Supplementary Note: Sequence variants of a minibinder directed at NusB

The target was the transcription antitermination protein NusB from a Chloroflexota bacterium, possibly a single domain of it.

Target sequence: MTDGAPGRPKTRGHGPRRAGRQVALEAVFEAEFGQRTAAAVLDRILAERPPGASAATLARAVVEGVVGDRQGIDDLIAATAPAYPVQALARIDRALLRCALSEVLHCPATPQRAAIAEWVELARTYSGEPARRLVNGVLGRVAATMAPGPPEHPAREGPTARQEGARDRVDLRSDEEDRRRAAGRR

Starting minibinder sequence: MTEEERKERFRKIEEKKKKAKENPPDVTPEQAKELAEKLYKILEKKGIKASRSYATIKAYQNLEYILDEEFFKEYVDDLDDLDDLDDLDDE

The two are predicted to dock like this:
Amino acid sequence: MTDGAPGRPKTRGHGPRRAGRQVALEAVFEAEFGQRTAAAVLDRILAERPPGASAATLARAVVEGVVGDRQGIDDLIAATAPAYPVQALARIDRALLRCALSEVLHCPATPQRAAIAEWVELARTYSGEPARRLVNGVLGRVAATMAPGPPEHPAREGPTARQEGARDRVDLRSDEEDRRRAAGRR
Amino acid sequence: MTEEERKERFRKIEEKKKKAKENPPDVTPEQAKELAEKLYKILEKKGIKASRSYATIKAYQNLEYILDEEFFKEYVDDLDDLDDLDDLDDE
């Protein structure tokens, strides 16, 4: 970014790029209602409420990645959160995951850890603490797969929290429901 | 704000979510924009700073449930219970 802005040099803050992420999330989320594509929604938002050049550039890159790699992104969601089929997620949670993975996978100008931290916080803001944990777990596992280090549970969450050590799988919803009633995992 | 009132509210919300999935609301972006503007003005009047994207997304999130004016009234009353964080900016 060069520009436009009031002569301030590019900062490391997240303010302008956060606005771009919010705009991308809005576009991808509105497209879940089936009335317009995410790209068309984004074009309208940018014409009506331009967020600044740096934010607009990031918003376009994120939305383009969601549209262009939807299958790959959905496959990653399914692989890293198999208890929650993509079509069963709430629309906002699916939009958050798709945007977050698009930035992590397709926007190399953003440091990976910064993108993860920002999308995890947006998940809390726009959906709530369960979404924050879901997004953190998915992004952490995807990042571990991209790094050469040994893989580990991406979010340290859940099912293996072993309240008594037990199991895990979230799909045994009955099992998980019993743990939730007793242990209070939210 | 009693627990039984909250349970009934959640039950109504869940029922409207099921109906909206089966018959998606026939709501236009113009209707969502109008609701988003109402939400933004309410947040501003309460001193809660929110981005336009936040207000718009929250308006859309309630389109599945807002065809009932009674539910919309409850949504507005609950905004004070959110940890609204519009401090967007600068970290």

Every structure and every effect on binding described here was computed, not measured in an experiment.

1. The first variant carried two swaps in the starting design, K58L and L88F. K58, in the binder's third helix, used its side chain to hydrogen-bond to the backbone of target Y126, while L88, in the loop near the C-terminus, had no steady contact with the target. Predicted affinity decreased, and the starting design remained the current lead. The model did not settle on a trustworthy pose for the variant, so no new contacts can be described. One likely factor is that leucine cannot form the hydrogen bond that lysine made, though the two swaps were not separated.

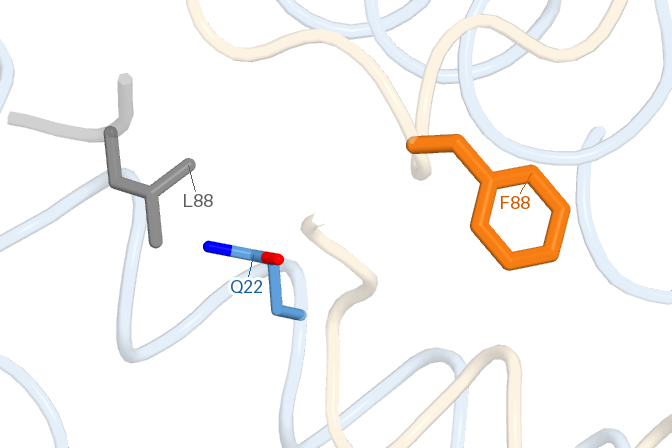
Close-up of L88F laid onto the earlier design's pose, with the old side chain gray, the new one orange and target residue Q22 blue. Only one of the repeated predictions is pictured each time, with dashes for its possible hydrogen bonds; a bond that most other predictions lack is treated as absent in the text.

2. The next variant combined Y60F and N62F, both in helix 3. Y60 packed against target F29, E30 and F33 and also hydrogen-bonded to E30; N62 had no steady contact. The modelled interaction got much stronger, and this variant became the current lead. F60 kept the packing on all three target residues but gave up the hydrogen bond, and F62 still had no steady partner. The pose shifted, E64 now packed on target F33, and a salt bridge from K33 to target E48 was lost. A plausible reason is that a fully nonpolar ring suits the surroundings of F29 and F33 better than one bearing a hydroxyl, but the contribution of N62F is unknown.

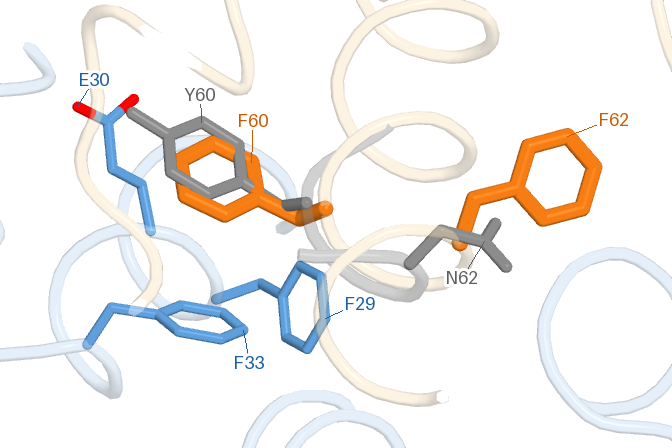
Close-up of Y60F and N62F, with target residues F29, E30 and F33.

3. F60H and E64P were then introduced into the current lead. F60 packed on target F29, E30 and F33. One helical turn further on, E64 packed on F33 and R91 and formed a salt bridge with R91. Predicted affinity fell sharply, and the lead was unchanged. The model gave no reliable placement for either new side chain. The swaps removed a nonpolar ring and a negative charge at once, and proline is also poorly tolerated within helices; any of these could have contributed, and the pair cannot be untangled.

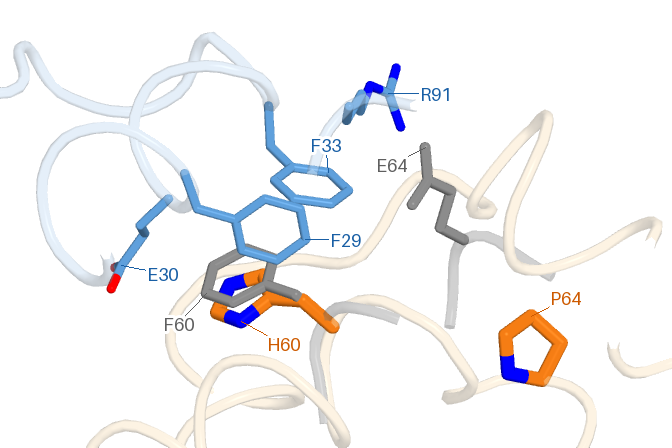
Close-up of F60H and E64P, with target residues F29, E30, F33 and R91.

4. Two swaps away from the target followed: E44G in helix 2 and I48K in the loop after it. Neither E44 nor I48 had a steady contact with the target. The variant was computed to be more favorable than its parent and became the current lead. G44 and K48 did not touch the target either. Instead, the pose shifted, the backbone of P25 gained a hydrogen bond to target R91, and the side chain of K58 was again hydrogen-bonded to the backbone of Y126. The benefit may therefore have been indirect, but the contacts do not show how either swap produced it.

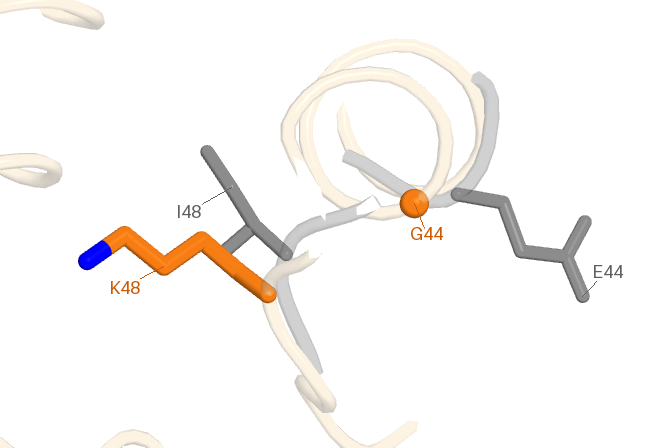
Close-up of E44G and I48K, with the old binder laid onto the new pose and no target residue close enough to be drawn.

5. E22D and P25L altered the loop between the binder's first two helices. E22 had no steady contact, whereas the backbone of P25 hydrogen-bonded to target R91. Predicted affinity decreased, and the current lead stayed in place. D22 still lacked a partner, and L25 had no steady contact of its own, so the link to R91 was gone in a shifted pose. Losing that hydrogen bond is a reasonable explanation, although E22D was changed at the same time.

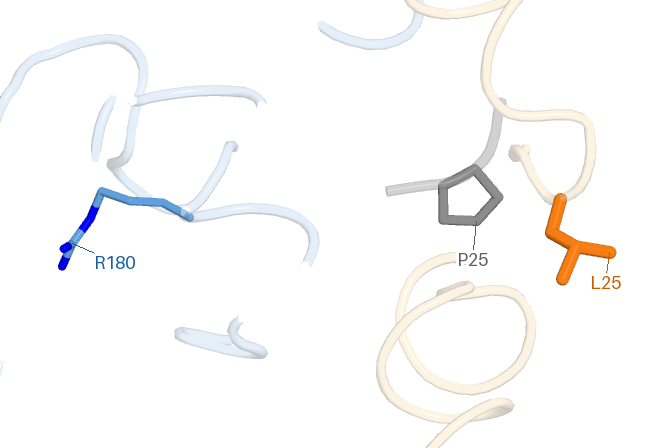
Close-up of P25L, with target residue R180.

6. The following variant joined V27A, in the same loop, to E64D in helix 3. V27 packed on target F33; E64 packed on F33 and R91 and formed its salt bridge with R91. The modelled interaction got much weaker, and the lead was retained. A27 made only marginal contact with F33. D64 kept the salt bridge and the packing on F33 but no longer packed on R91. Both new side chains are shorter than the ones they replaced, which probably thinned the contact around F33 and R91.

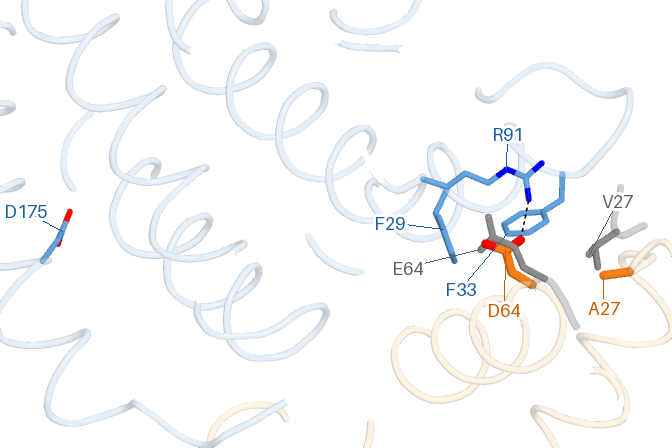
Close-up of E64D and V27A, with target residues F29, F33, R91 and D175.

7. R52W and S53R were neighboring swaps at the start of helix 3. R52 packed on target R49, while S53 packed on Q22 and E26 and hydrogen-bonded to E26. The variant was computed to be less favorable than the current lead, which was kept. W52 still packed on R49, and R53 packed on Q22 and V23 while forming a salt bridge with E26. Yet the hydrogen bond from S51 to Q22 disappeared, as did the packing of T56 on E26. The new charge pairing evidently did not make up for the disturbance, perhaps because arginine is far bulkier than serine.

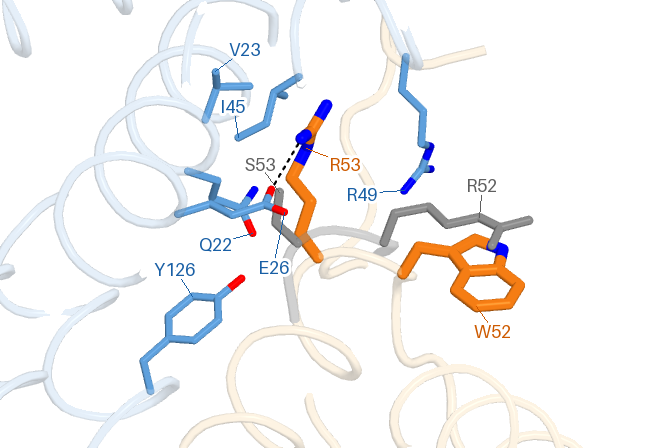
Close-up of S53R and R52W, with target residues Q22, V23, E26, I45, R49 and Y126.

8. Y54F, in helix 3, was paired with D90N near the C-terminus. Y54 packed on target T125 and Y126, and its backbone hydrogen-bonded to Y126; D90 had no steady contact. Predicted affinity was essentially unchanged, so the current lead stood. F54 preserved every one of those contacts, and N90 came marginally close to R18 and Q22. The tyrosine hydroxyl at position 54 therefore seems to matter little, with the caveat that D90N could have masked a small effect.

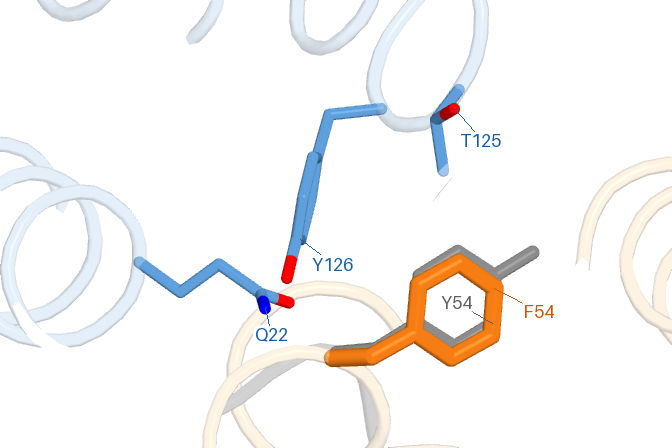
Close-up of Y54F, with target residues Q22, T125 and Y126.

9. K21R, in helix 1, and D26E, in the following loop, both preserved charge. K21 had no steady contact, and D26 only grazed target F33. The pair made no real difference to the modelled interaction, and the lead did not change. R21 brushed against target A90, E26 lost the slight contact with F33, and L88 began to pack on Q22 as the pose shifted. Because each swap kept the sign of the charge and involved little contact, a near-neutral result is unsurprising.

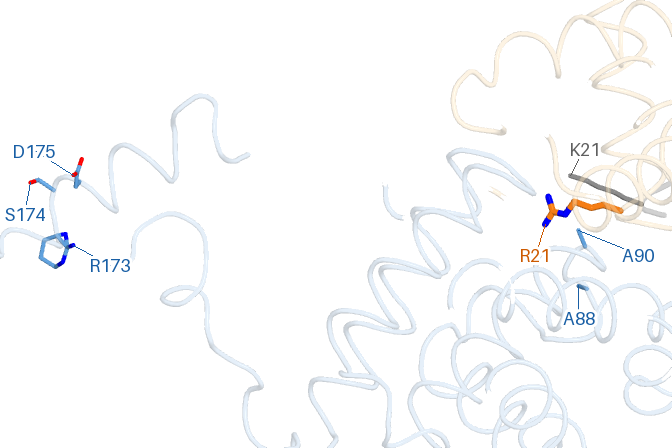
Close-up of K21R, with target residues A88, A90, R173, S174 and D175.

10. S53R was tried again, this time with T56S one turn along the helix. S53 packed on target Q22 and E26 and hydrogen-bonded to E26; T56 packed on E26. Predicted affinity fell, leaving the current lead as it was. R53 packed on Q22, V23 and E26 but made no recorded salt bridge or hydrogen bond, while S56 kept the packing on E26 and added a hydrogen bond to it. The bond from S51 to Q22 was lost once more. Again, the larger side chain at position 53 may have displaced its surroundings, though T56S was present too.

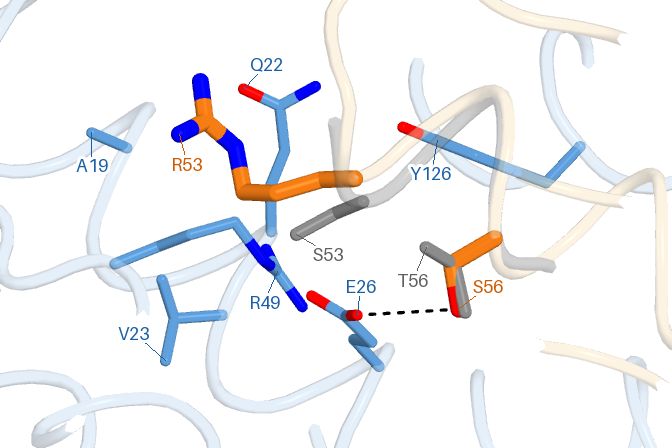
Close-up of S53R and T56S, with target residues A19, Q22, V23, E26, R49 and Y126.

11. S53W placed a large aromatic at the same site, alongside D86T in helix 5. S53 had its packing on target Q22 and E26 and its hydrogen bond to E26, while D86 barely reached R18. The modelled interaction got weaker, and the current lead was kept. W53 packed on a wider set of residues, A19, Q22, V23 and P51, but no longer on E26, and T86 had no steady contact. More surface contact did not help here, possibly because tryptophan was too large to keep the polar contact with E26.

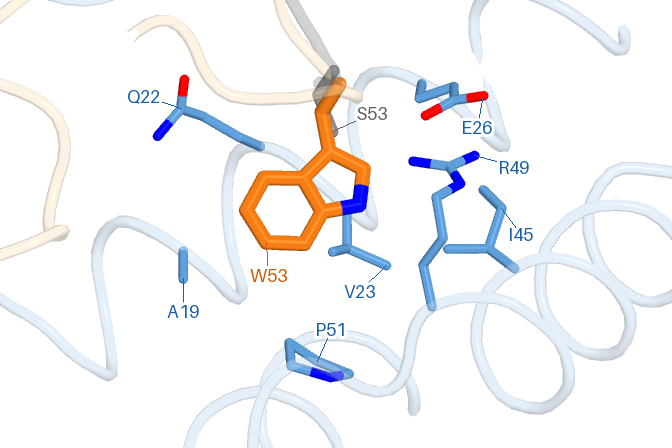
Close-up of S53W, with target residues A19, Q22, V23, E26, I45, R49 and P51.

12. K49H, in the loop before helix 3, accompanied E64F. K49 had no steady contact; E64 packed on target F33 and R91 and held its salt bridge with R91. The variant was computed to be far less favorable, and the lead was unchanged. No dependable pose emerged for either new residue. Phenylalanine might have been expected to pair with F33, but it carries no charge to offer R91, which is a likely part of the loss.

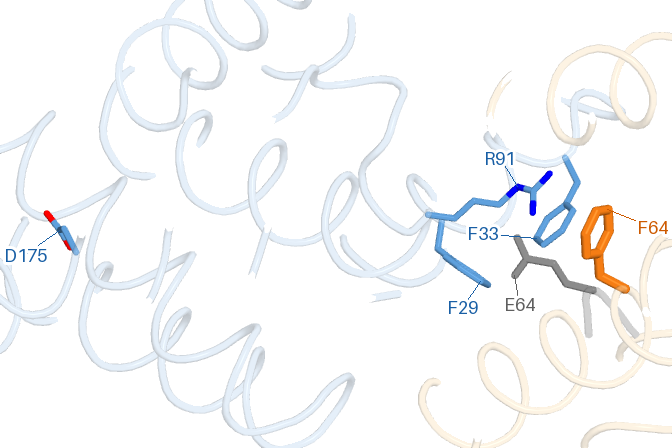
Close-up of E64F, with target residues F29, F33, R91 and D175.

13. E22R and R52E exchanged charges at two separate sites. E22 had no steady contact, and R52 packed on target R49. Predicted affinity neither rose nor fell appreciably, and the current lead remained. R22 stayed without a partner, while E52 packed on R49 much as arginine had, with no salt bridge recorded. Position 52 thus appeared tolerant of a reversed charge, unless the two swaps offset each other.

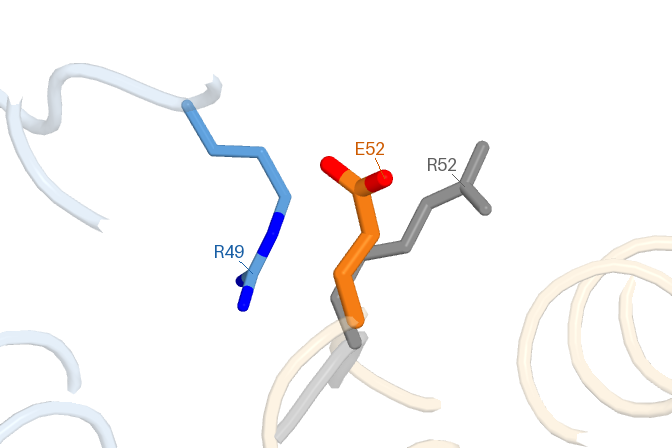
Close-up of R52E, with target residue R49.

14. D26N and E91D were mild changes in the loop after helix 1 and at the C-terminal residue. D26 only skimmed target F33, and E91 had no steady contact. The modelled interaction was about as strong as before, so the lead was kept. N26 lightly touched F33 and Q35, D91 remained free of the target, and D84 gained a salt bridge with R124 in the shifted pose. That extra salt bridge brought no visible gain, and the contacts do not say why.

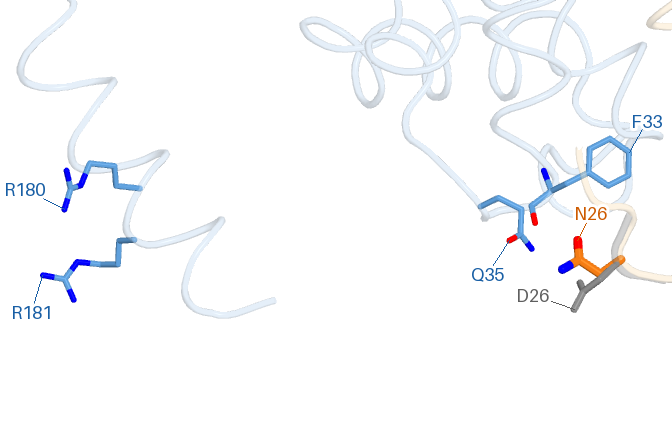
Close-up of D26N, with target residues F33, Q35, R180 and R181.

15. E64D returned, now with D87S near the C-terminus. E64 packed on target F33 and R91 and was salt-bridged to R91; D87 had slight contact with R18 and Q22. Predicted affinity decreased, and the current lead held. D64 kept the salt bridge and the packing on F33 but lost the packing on R91, and S87 had no steady contact. Aspartate has the right charge but a shorter reach than glutamate, which may explain part of the drop.

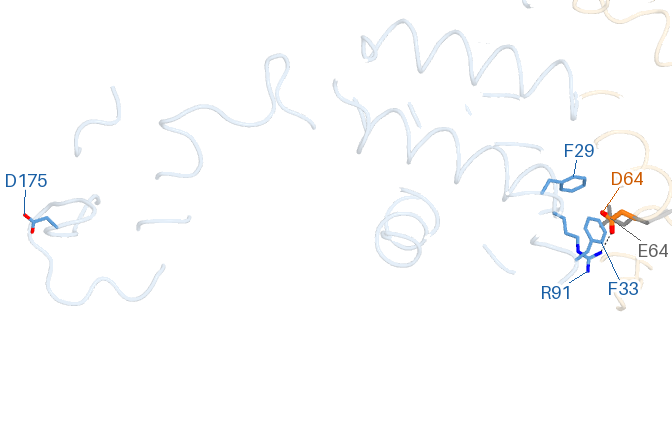
Close-up of E64D, with target residues F29, F33, R91 and D175.

16. E22M was combined with Q61K in helix 3. E22 had no steady contact, and Q61 made only light contact with target F29, I92 and Y126. The variant was computed to be unfavorable relative to the current lead, which stayed. M22 found no partner, whereas K61 packed on F29 and I92 and its side chain hydrogen-bonded to the backbone of Y126. On contacts alone K61 looked improved, so they do not explain the result.

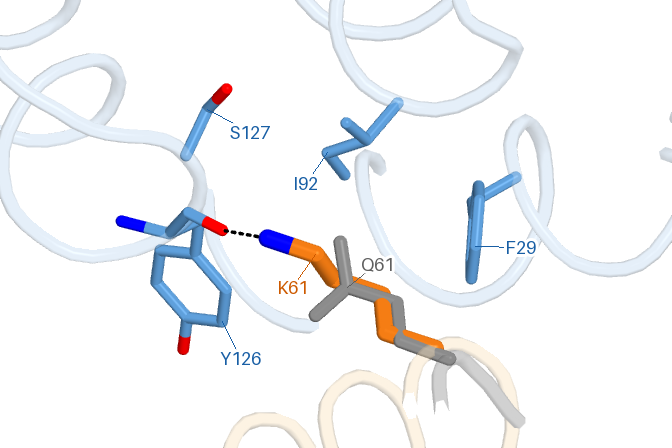
Close-up of Q61K, with target residues F29, I92, Y126 and S127.

17. T56Q, in helix 3, was made together with I66G in the loop that follows it. T56 packed on target E26, and I66 had no steady contact. Predicted affinity increased, and the variant became the current lead. Q56 still packed on E26, G66 remained without a partner, and the packing of P29 on E30 was lost as the pose shifted. Glutamine is longer than threonine and still uncharged, so it evidently fits beside E26, but the contacts do not reveal which swap brought the gain.

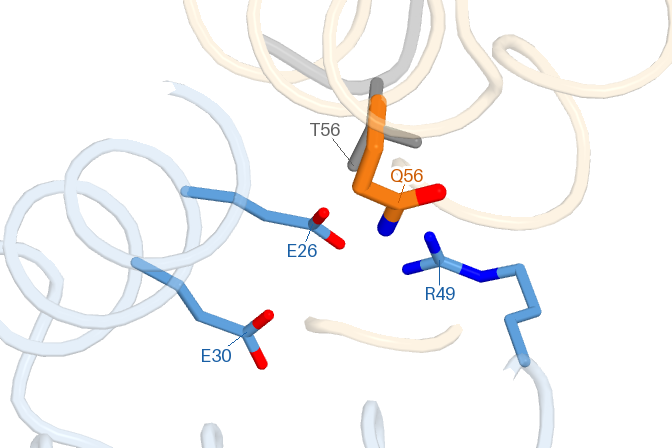
Close-up of T56Q, with target residues E26, E30 and R49.

The variant in paragraph 17 was the best overall, with a much stronger modelled interaction than the starting design.

Final minibinder sequence: MTEEERKERFRKIEEKKKKAKENPPDVTPEQAKELAEKLYKILGKKGKKASRSYAQIKAFQFLEYGLDEEFFKEYVDDLDDLDDLDDLDDE

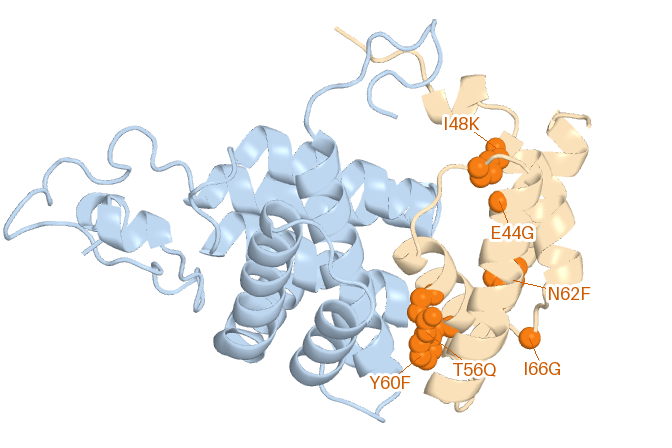
The whole final complex, with the target pale blue, the binder pale orange and the side chains that differ from the start shown as orange spheres.

The predictions favor a binder that presents one face of helix 3 to the target, supported by helix 1 and the loop after it. At position 60, opposite target F29, E30 and F33, they favor a flat nonpolar ring: phenylalanine appeared in the large early gain and histidine in a large loss, each alongside another swap. At position 64 they favor glutamate, which can pack on F33 and pair with R91. Aspartate, phenylalanine and proline all came with losses there, and aspartate did so with two different partners. Position 53, beside Q22 and E26, appears to want a small polar residue such as serine, since arginine twice and tryptophan once accompanied weaker predictions, even where they added contacts.

Other positions call for more caution. A lysine at 58, able to hydrogen-bond to the backbone of Y126, and a valine at 27, packing on F33, both look worth keeping, but each was tested only once and in company. The same holds for P25, whose backbone meets R91. An aromatic at 54 seems sufficient with or without a hydroxyl, and position 52 tolerated glutamate beside R49. Glutamine at 56 belongs to the best design, though its own share is unproven. K17, modelled in a salt bridge with D93, was never varied.

What the predictions advise against is trading a well-matched side chain for a bulkier one simply to touch more of the target, shortening or neutralizing the acid that faces R91, and placing polar groups against F29 and F33. Swaps outside the interface can also matter, as E44G with I48K suggested, but the contacts offer no rule for choosing them.